Designing a minibinder against a LytR family transcriptional regulator

A tryptophan sits in a helical stretch of the target, among a proline, an alanine, a leucine, an arginine, a glutamine and a lysine. These residues and the nearby loops form the site studied here, on a LytR family transcriptional regulator from Gemmatimonadaceae. The sequence shown may be a single domain of that protein.

Target sequence: MPVAAALDDTTARAPRGVRIRVRVVNTSGTSGLARRATQHLRDYGFDVVDFTTGTTDTNADTRIAVHTAHPAWALRLQKALGVGTISTDADTSRYVDLTVFVGRDWRPPAETLRP

Starting minibinder, 94 residues: SSKEEILEEFLEKMSKELPQISKKELAELFEKNVEKYYQKAKKKGNYTLFLRDMMDLALAKFGSMLSDKEQVVFEDLVYEFLAKMLDVFKKRDQ

The predicted pose of the binder on its target:
Amino acid sequence: MPVAAALDDTTARAPRGVRIRVRVVNTSGTSGLARRATQHLRDYGFDVVDFTTGTTDTNADTRIAVHTAHPAWALRLQKALGVGTISTDADTSRYVDLTVFVGRDWRPPAETLRP
Amino acid sequence: SSKEEILEEFLEKMSKELPQISKKELAELFEKNVEKYYQKAKKKGNYTLFLRDMMDLALAKFGSMLSDKEQVVFEDLVYEFLAKMLDVFKKRDQ
């Protein structure tokens, strides 16, 4: 059984026994990226509780806003995405731990050949 | 200096929470590496890389001796330290 490279790094996952609630907002202008980021982050153990389309910012790369006293959780999420800059107390309108503003720089992983 | 005070506070917090981690080895790791990784992140214009790369380095050295719950505590303390150091470096260079 090969070790799955994308899920092998335990520091790119939500820690076992820790619920990290995430909101995903698509600011990229590319349809469907919030849903795909949601699926990806759930595979890495994050509890994406909401995803939506926000205002498109064609010059914005991915941002991760921290609303919790555990900013290191954002670093784990950043590793799961492969991109994203981390900021504290950015735009909090919900009771979640992290908000991910998906930008133009996030490339969803290549889809598997499985339907 | 504020860098020295930040390091000492971090080492004391770490020794209280995770006494199995050598204060000397922990201090040596960060003293040896923080300036280099700060400059690398600054050159790329992305300070999140400083946080990520330094955390990865710390986990590579100390992570195997930590339970999952201890690793969460370790990461919280290391992140706090790195964020404070980053602020010092950025203010120095403004």
């Amino acid at each position: 059984m090969p070790v799955a490279a994308a899920l092998d790094d335990t520091t790119a996952r939500a820690p076992r026994g820790v619920r990290i609630r995430v909101r995903v907002v698509n600011t990229s202008g590319t349809s469907g990226l919030a849903r795909r980021a949601t699926q990806h982050l759930r595979d890495y153990g994050f509890d994406v509780v909401d995803f939506t389309t926000g205002t498109t910012d064609t010059n914005a790369d991915t941002r991760i806003a921290v609303h919790t006293a555990h900013p290191a959780w954002a670093l784990r999420l950043q590793k799961a995405l492969g991109v994203g800059t981390i900021s504290t107390d950015a735009d909090t309108s919900r009771y979640v731990d992290l908000t991910v503003f998906v930008g133009r720089d996030w490339r969803p992983p290549a889809e598997t050949l499985r339907p | 200096s504020s860098k020295e005070e930040i390091l000492e506070e971090f080492l004391e917090k770490m020794s209280k929470e995770l006494p199995q981690i050598s204060k000397k080895e922990l201090a040596e790791l960060f003293e040896k590496n923080v300036e280099k990784y700060y400059q690398k992140a600054k050159k790329k214009g992305n300070y999140t890389l400083f946080l990520r790369d330094m955390m990865d380095l710390a986990l590579a050295k100390f992570g195997s001796m930590l339970s999952d719950k201890e690793q969460v505590v370790f990461e919280d303390l290391v992140y706090e330290f790195l964020a404070k150091m980053l602020d010092v470096f950025k203010k120095r260079d403004q």

All structures and binding outcomes below are computed predictions, and none has been measured.

The starting binder meets the target with its third and fourth helices. On helix 3, L51 and M55 lie against target L75, R52 rests on target K79, and D56 forms a salt bridge with that same lysine. Binder T48 contacts target T85 and I86, and binder L59 contacts target T11. On helix 4, D68 and E75 form salt bridges with target R16 and R76, respectively, and D76 hydrogen-bonds to target H70. Binder V72 touches target P15, while binder Y79 covers target P71, A72 and L75.

Each step makes one or two replacements in the binder and compares the result with the parent, meaning the best design up to that point.

Step 1. With N46Y and R52Y together, predicted affinity is higher. On helix 3, R52 only rests against target K79, whereas Y52 lies across both L75 and K79 and hydrogen-bonds to Q78 and the K79 backbone. A ring plausibly suits this patch because it can cover the leucine and the lysine's hydrocarbon stem without bringing a second positive charge. Loop residue 46 remains marginal, trading a faint touch on target T85 for one on G82. Elsewhere, binder T48 leaves target T85 and I86, binder D56 engages target T11, and binder V72 settles on target W73. The contacts point toward position 52, but this step cannot separate the two replacements. Both are carried forward in the new parent.

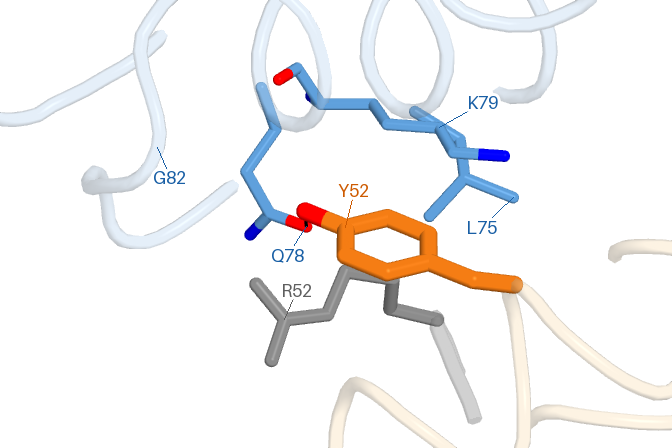
R52Y beside target L75, Q78, K79 and G82, with the old side chain in gray, the new one in orange and the target's residues in blue. Here and below, any dashes link polar atoms that lie close in one sampled model; the text goes by what most predictions agree on, which may be fewer bonds.

Step 2. L51V with D68N gives a much poorer predicted binder. On helix 3, the smaller V51 still contacts target L75. On helix 4, D68 only grazes target R16 and G17 in the parent, and N68 makes a hydrogen bond to the R16 backbone. Binder D56 also stops packing against target T11. These modest shifts do not explain so large a drop. Less hydrophobic bulk at 51 or the missing negative charge near R16 could contribute, and neither replacement is kept.

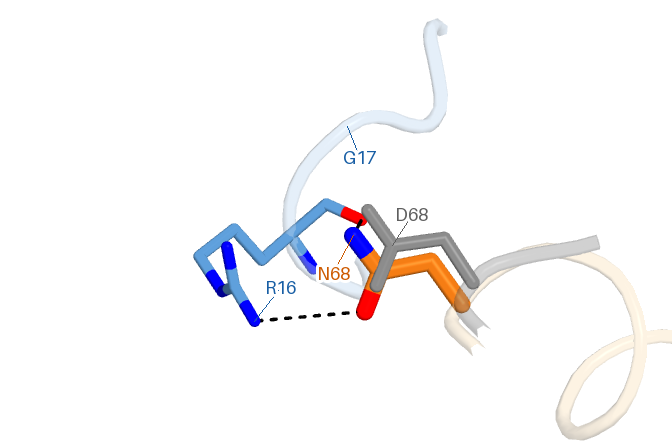
D68N shown with target R16 and G17.

Step 3. Y52D is predicted to be very harmful. The variant has no reliably modelled placement on the target, so its contacts cannot be read. What it gives up is a ring spanning target L75 and K79, together with the hydrogen bonds to Q78 and the K79 backbone. Aspartate might seem a natural partner for the lysine, but it is probably too short and polar to cover this surface. The parent keeps Y52.

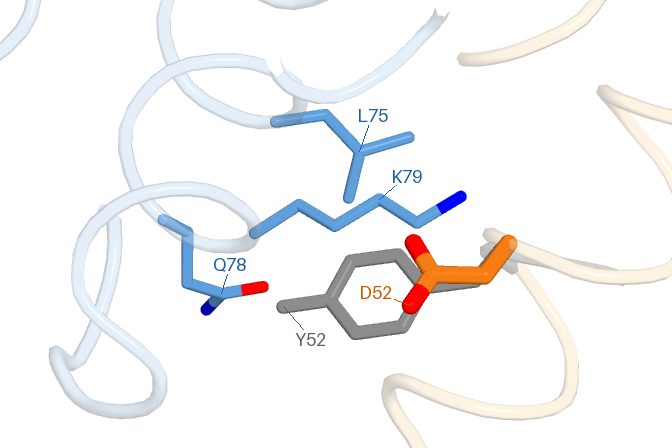
Y52D laid onto the parent's pose, next to target L75, Q78 and K79.

Step 4. The predicted effect of Y52E is strongly negative. Glutamate reaches one carbon farther from helix 3 than aspartate, yet the complex again has no dependable geometry. The extra length evidently does not make up for the tyrosine's contacts with target L75, Q78 and K79. This suggests that covering the patch matters more here than offering the lysine an opposite charge. The replacement is dropped.

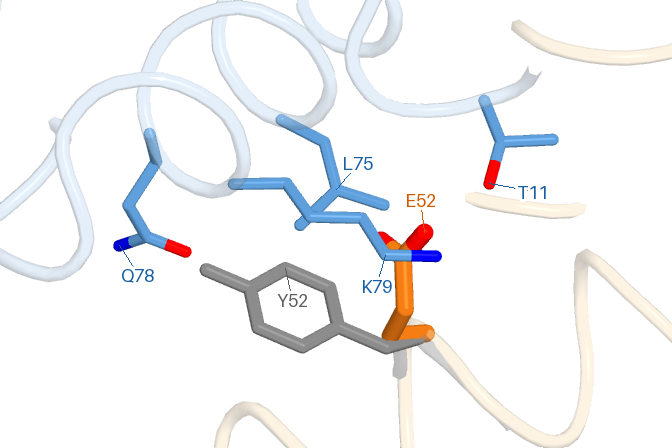
Y52E superimposed on the parent's pose, with target T11, L75, Q78 and K79.

Step 5. The pair I21V and Y52Q ranks worse than the parent. Binder residue 21 lies in a loop and makes no consistent target contact in either form. Q52 preserves much of the tyrosine's role, lying against target L75 and K79 and hydrogen-bonding to Q78, but it lacks the bond to the K79 backbone. Binder T48 picks up target Q78, while on helix 4, V72 loses target W73 and D76 loses its bond to the target A72 backbone. A neutral amide seems to fit the patch, though less fully than a ring. An indirect effect of I21V cannot be excluded, and the parent stands.

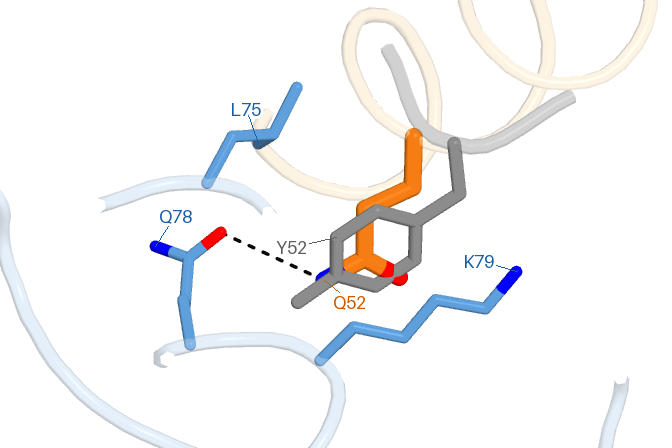
Y52Q alongside target L75, Q78 and K79.

Step 6. After E75N, predicted affinity is far lower. In the parent, E75 extends from helix 4 to form a salt bridge with target R76. Asparagine is shorter and uncharged, so it cannot reproduce that pairing, and the prediction no longer settles on a trustworthy binding mode. The likely reading is that this salt bridge helps to anchor the helix. E75 stays.

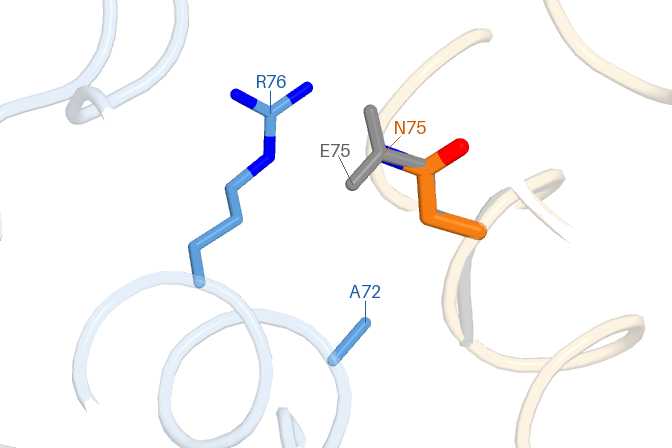
E75N placed on the parent's pose, near target A72 and R76.

Step 7. Y52W is predicted to be helpful. Tryptophan keeps the contacts with target L75 and K79 and the hydrogen bond to Q78, and its larger ring system also presses against Q78 and G82. The tyrosine's bond to the K79 backbone is gone, so broader coverage appears to be worth more than that bond. Nearby, binder Y46 now hydrogen-bonds to the backbone of target G82, and on helix 4, D68 comes to rest against target R16. As the only replacement in this step, Y52W accounts for the gain. The new parent carries Y46 and W52.

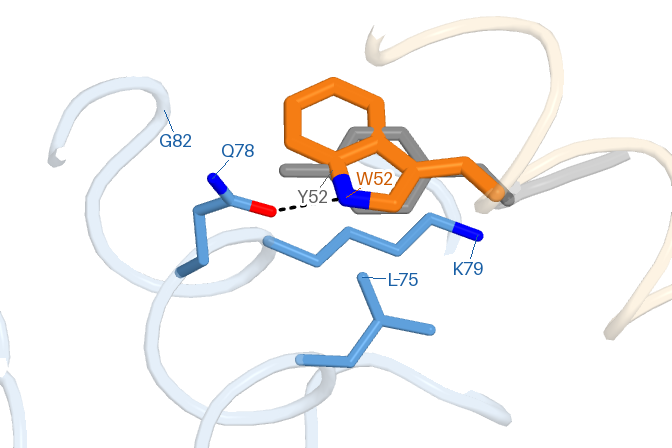
Y52W with target L75, Q78, K79 and G82.

Step 8. Combining W52N and Q71E makes a far poorer predicted binder. Its position on the target is too uncertain to assign contacts. On helix 3, a small amide replaces the indole that spans target L75, Q78, K79 and G82. On helix 4, an acid replaces a glutamine that only brushes target R76. Losing the ring is the likelier cause, given the earlier results at 52, although Q71E is not tested alone. Both are discarded.

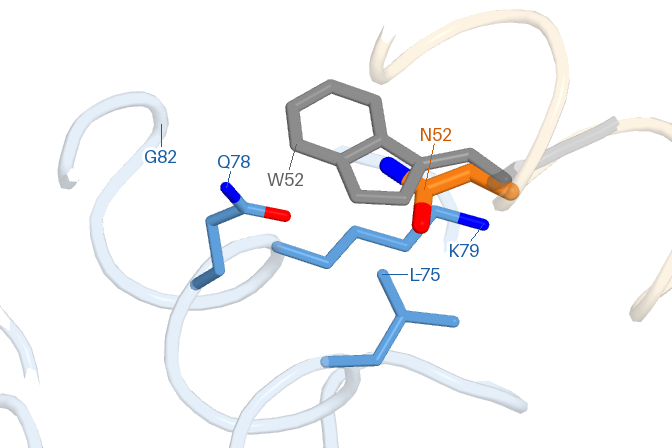
W52N overlaid on the parent's pose, among target L75, Q78, K79 and G82.

Step 9. Q71L is predicted to be harmless, with no clear gain. Like the glutamine, leucine at this helix 4 position just skims target R76. A close approach of like charges between binder D56 and target D8 disappears, without evident benefit. Position 71 seems to lie at the rim of the interface, where a hydrophobic side chain finds little to bury against. The parent retains Q71.

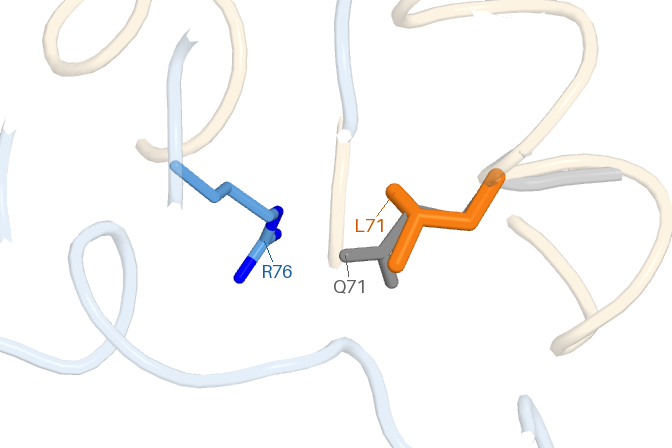
Q71L next to target R76.

Step 10. With L51A and Y79E, the design ranks far worse, and no credible arrangement of the complex emerges. In the parent, L51 on helix 3 and Y79 on helix 4 both contact target L75, and Y79 also covers target P71 and A72. Alanine removes most of one side chain, while glutamate brings a charge to a nonpolar surface. Either could undermine this hydrophobic cluster, and their shares cannot be told apart. Neither is adopted.

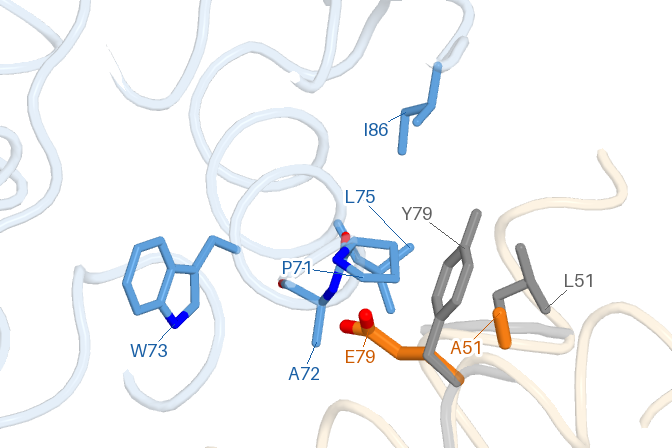
Y79E and L51A laid onto the parent's pose, with target P71, A72, W73, L75 and I86.

Step 11. W52R together with D53V has a strongly negative predicted effect. The variant cannot be placed on the target with confidence. Arginine gives up the indole's broad contact and returns a positive charge to the neighborhood of target K79. Next to it on helix 3, D53 has no lasting target contact in the parent. The lost ring is a plausible cause, but the starting design does have a modelled interface with R52, so D53V or the changed surroundings may also matter. The parent is unchanged.

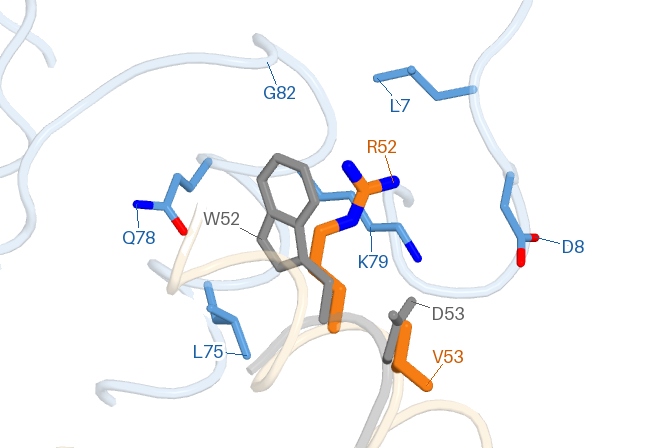
W52R and D53V set on the parent's pose, beside target L7, D8, L75, Q78, K79 and G82.

Step 12. E75R lowers predicted affinity sharply. It removes the salt bridge from helix 4 to target R76 and puts a positive side chain opposite that arginine. No reliable binding geometry results. Repulsion may add to the damage, although the neutral asparagine in step 6 also fares badly, so losing the acid could be enough. The replacement is rejected.

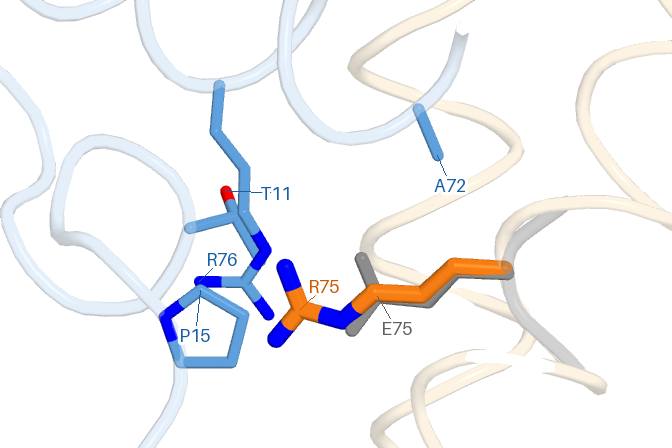
E75R superimposed on the parent's pose, with target T11, P15, A72 and R76.

Step 13. E75S is predicted to be severely harmful. Here the complex can still be modelled, and it shows the small serine making only glancing contact with target A72 and R76, with the salt bridge gone. Binder Y46 also loses its bond to the target G82 backbone, and binder D56 is no longer close to target D8. Since serine brings neither bulk nor a repelling charge, the result supports the view that the glutamate's attraction to R76 is itself valuable. The parent keeps E75.

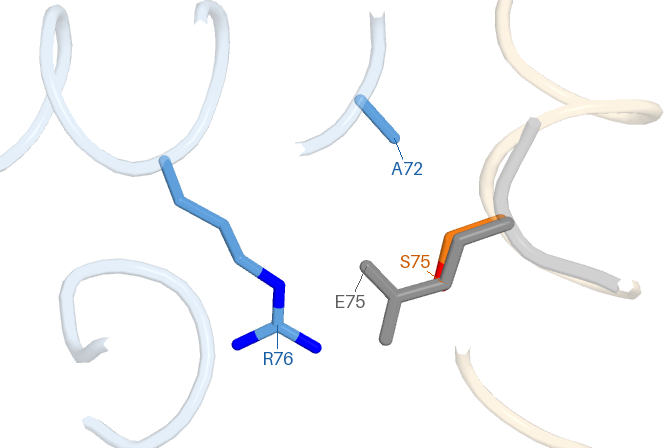
E75S facing target A72 and R76.

Step 14. Q71R leaves predicted affinity about the same. In place of the glutamine's slight touch on target R76, the arginine brings its positive charge near target R16. That pairing should be unfavorable, yet it carries no clear cost, perhaps because flexible side chains at the rim remain surrounded by water. With nothing gained, the replacement is not carried forward.

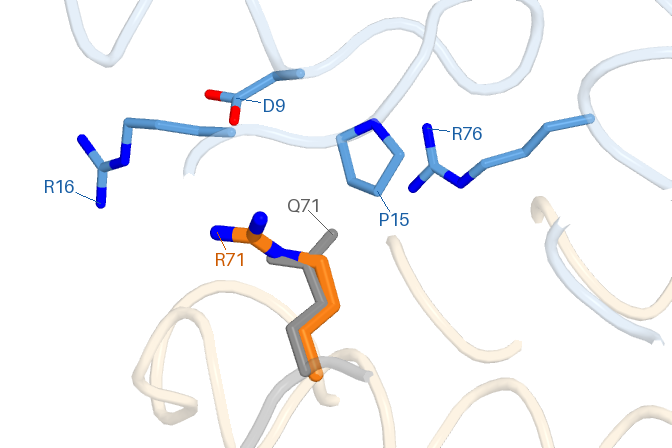
Q71R shown with target D9, P15, R16 and R76.

Step 15. The predicted effect of Y79F is neutral. From helix 4, phenylalanine covers target P71, A72 and L75 just as tyrosine does. Elsewhere, binder Y46 gains a contact with target P2, and the close approach between binder D56 and target D8 is lost. Removing only the hydroxyl changes so little that the ring is probably the working part of this residue. Y79 remains in the parent.

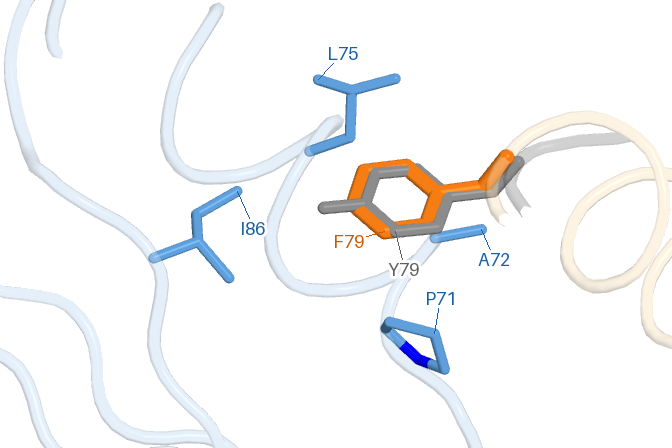
Y79F with target P71, A72, L75 and I86.

Step 16. V72S paired with E75D ranks much worse. Both lie on helix 4, and both keep their partners: S72 hydrogen-bonds to target W73, which V72 packs against, and D75 still forms a salt bridge with target R76. Keeping a partner therefore does not guarantee an equally good interaction. Serine gives up nonpolar contact with the tryptophan, aspartate has less reach than glutamate, and neither is a strong helix former. Any of these may contribute, and the pair is dropped.

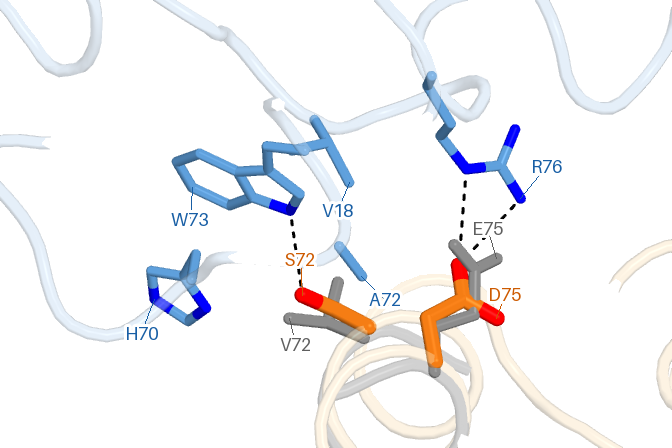
V72S and E75D among target V18, H70, A72, W73 and R76.

Step 17. D56K is neither a better nor a poorer predicted binder. On helix 3, D56 forms a salt bridge with target K79 and both touches and hydrogen-bonds to T11, but it also sits near the like-charged target D8. K56 keeps the packing on T11 without the hydrogen bond, forms a salt bridge with target D9, and now has K79 as its like-charged neighbor. Between acidic and basic target residues, each charge seems to gain about as much as it loses. D56 is retained.

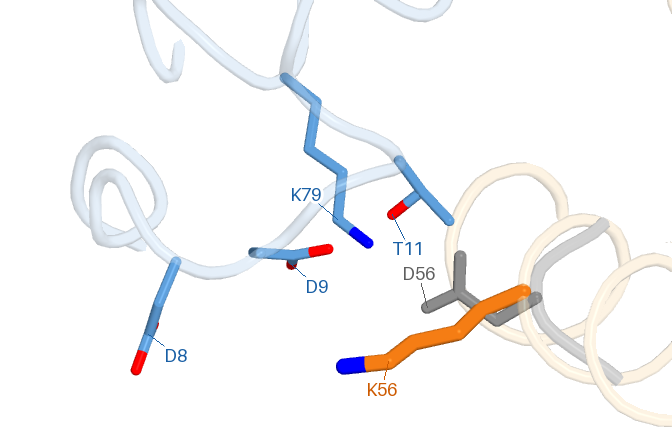
D56K amid target D8, D9, T11 and K79.

Step 18. With D76P, predicted affinity falls steeply. In the parent, D76 rests against target H70 and hydrogen-bonds both to it and to the A72 backbone. Proline cannot make these side-chain bonds, and the variant has no convincing modelled fit. Proline also lacks the backbone NH that a helix relies on, so it may distort helix 4 right beside the binder's E75. Lost contacts and a disturbed helix cannot be distinguished here. The parent keeps D76.

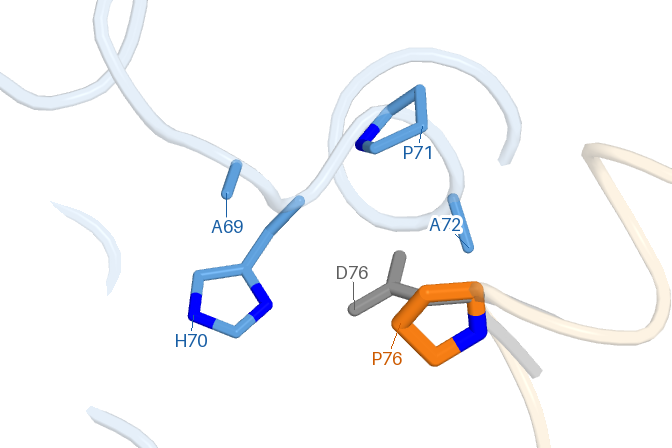
D76P placed on the parent's pose, near target A69, H70, P71 and A72.

Step 19. D68E makes no appreciable difference to predicted affinity. The longer acid on helix 4 lies against target R16 much as aspartate does, and the like-charged neighbor of binder D56 switches from target D8 to D9. Position 68 apparently accepts either length of acidic side chain. The replacement is not taken up.

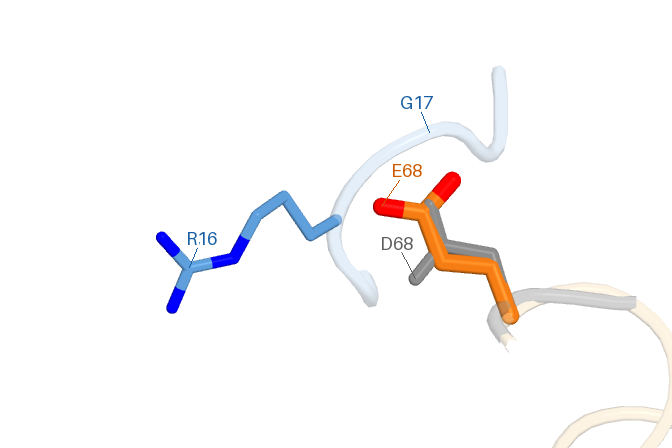
D68E beside target R16 and G17.

The best design overall is the one from step 7. It differs from the start by N46Y and R52W, ranks better than the start in the predictions, and has a confidently modelled interface.

Final binder sequence: SSKEEILEEFLEKMSKELPQISKKELAELFEKNVEKYYQKAKKKGYYTLFLWDMMDLALAKFGSMLSDKEQVVFEDLVYEFLAKMLDVFKKRDQ

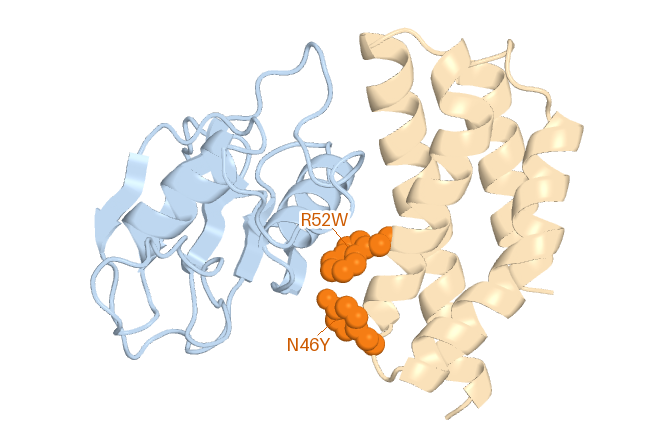
The whole final complex, with the target in pale blue, the binder in pale orange and the side chains that differ from the start as orange spheres.

For this target, the predictions favor a large aromatic side chain at binder position 52, spread over target L75, Q78, K79 and G82. Tryptophan does best, followed by tyrosine. Acids there are strongly disfavored, and the designs with an amide or a restored arginine also lose ground, though each carries a second replacement. The other clear preference is for glutamate at binder position 75, opposite target R76. Asparagine, serine and arginine are all best avoided there, and aspartate fares poorly in its one pairing, with V72S.

Around these anchors, the favored design keeps nonpolar contact with the target's helical stretch. Binder L51 and M55 meet target L75, binder V72 meets target W73, and either tyrosine or phenylalanine at 79 covers target P71, A72 and L75. Making 51, 72 or 79 smaller or more polar looks risky, although that evidence comes only from paired replacements. Binder D76 supplies hydrogen bonds to target H70 and the A72 backbone, and proline should be kept out of that position. Binder Y46 bonds to the target G82 backbone, but its own contribution is never isolated.

The predictions are more permissive toward the edges. Binder position 68 takes either acid beside target R16, position 56 takes aspartate or lysine, and position 71 takes glutamine, leucine or arginine. These are the places to vary while preserving the ring at 52, the glutamate at 75 and the hydrophobic contacts between them.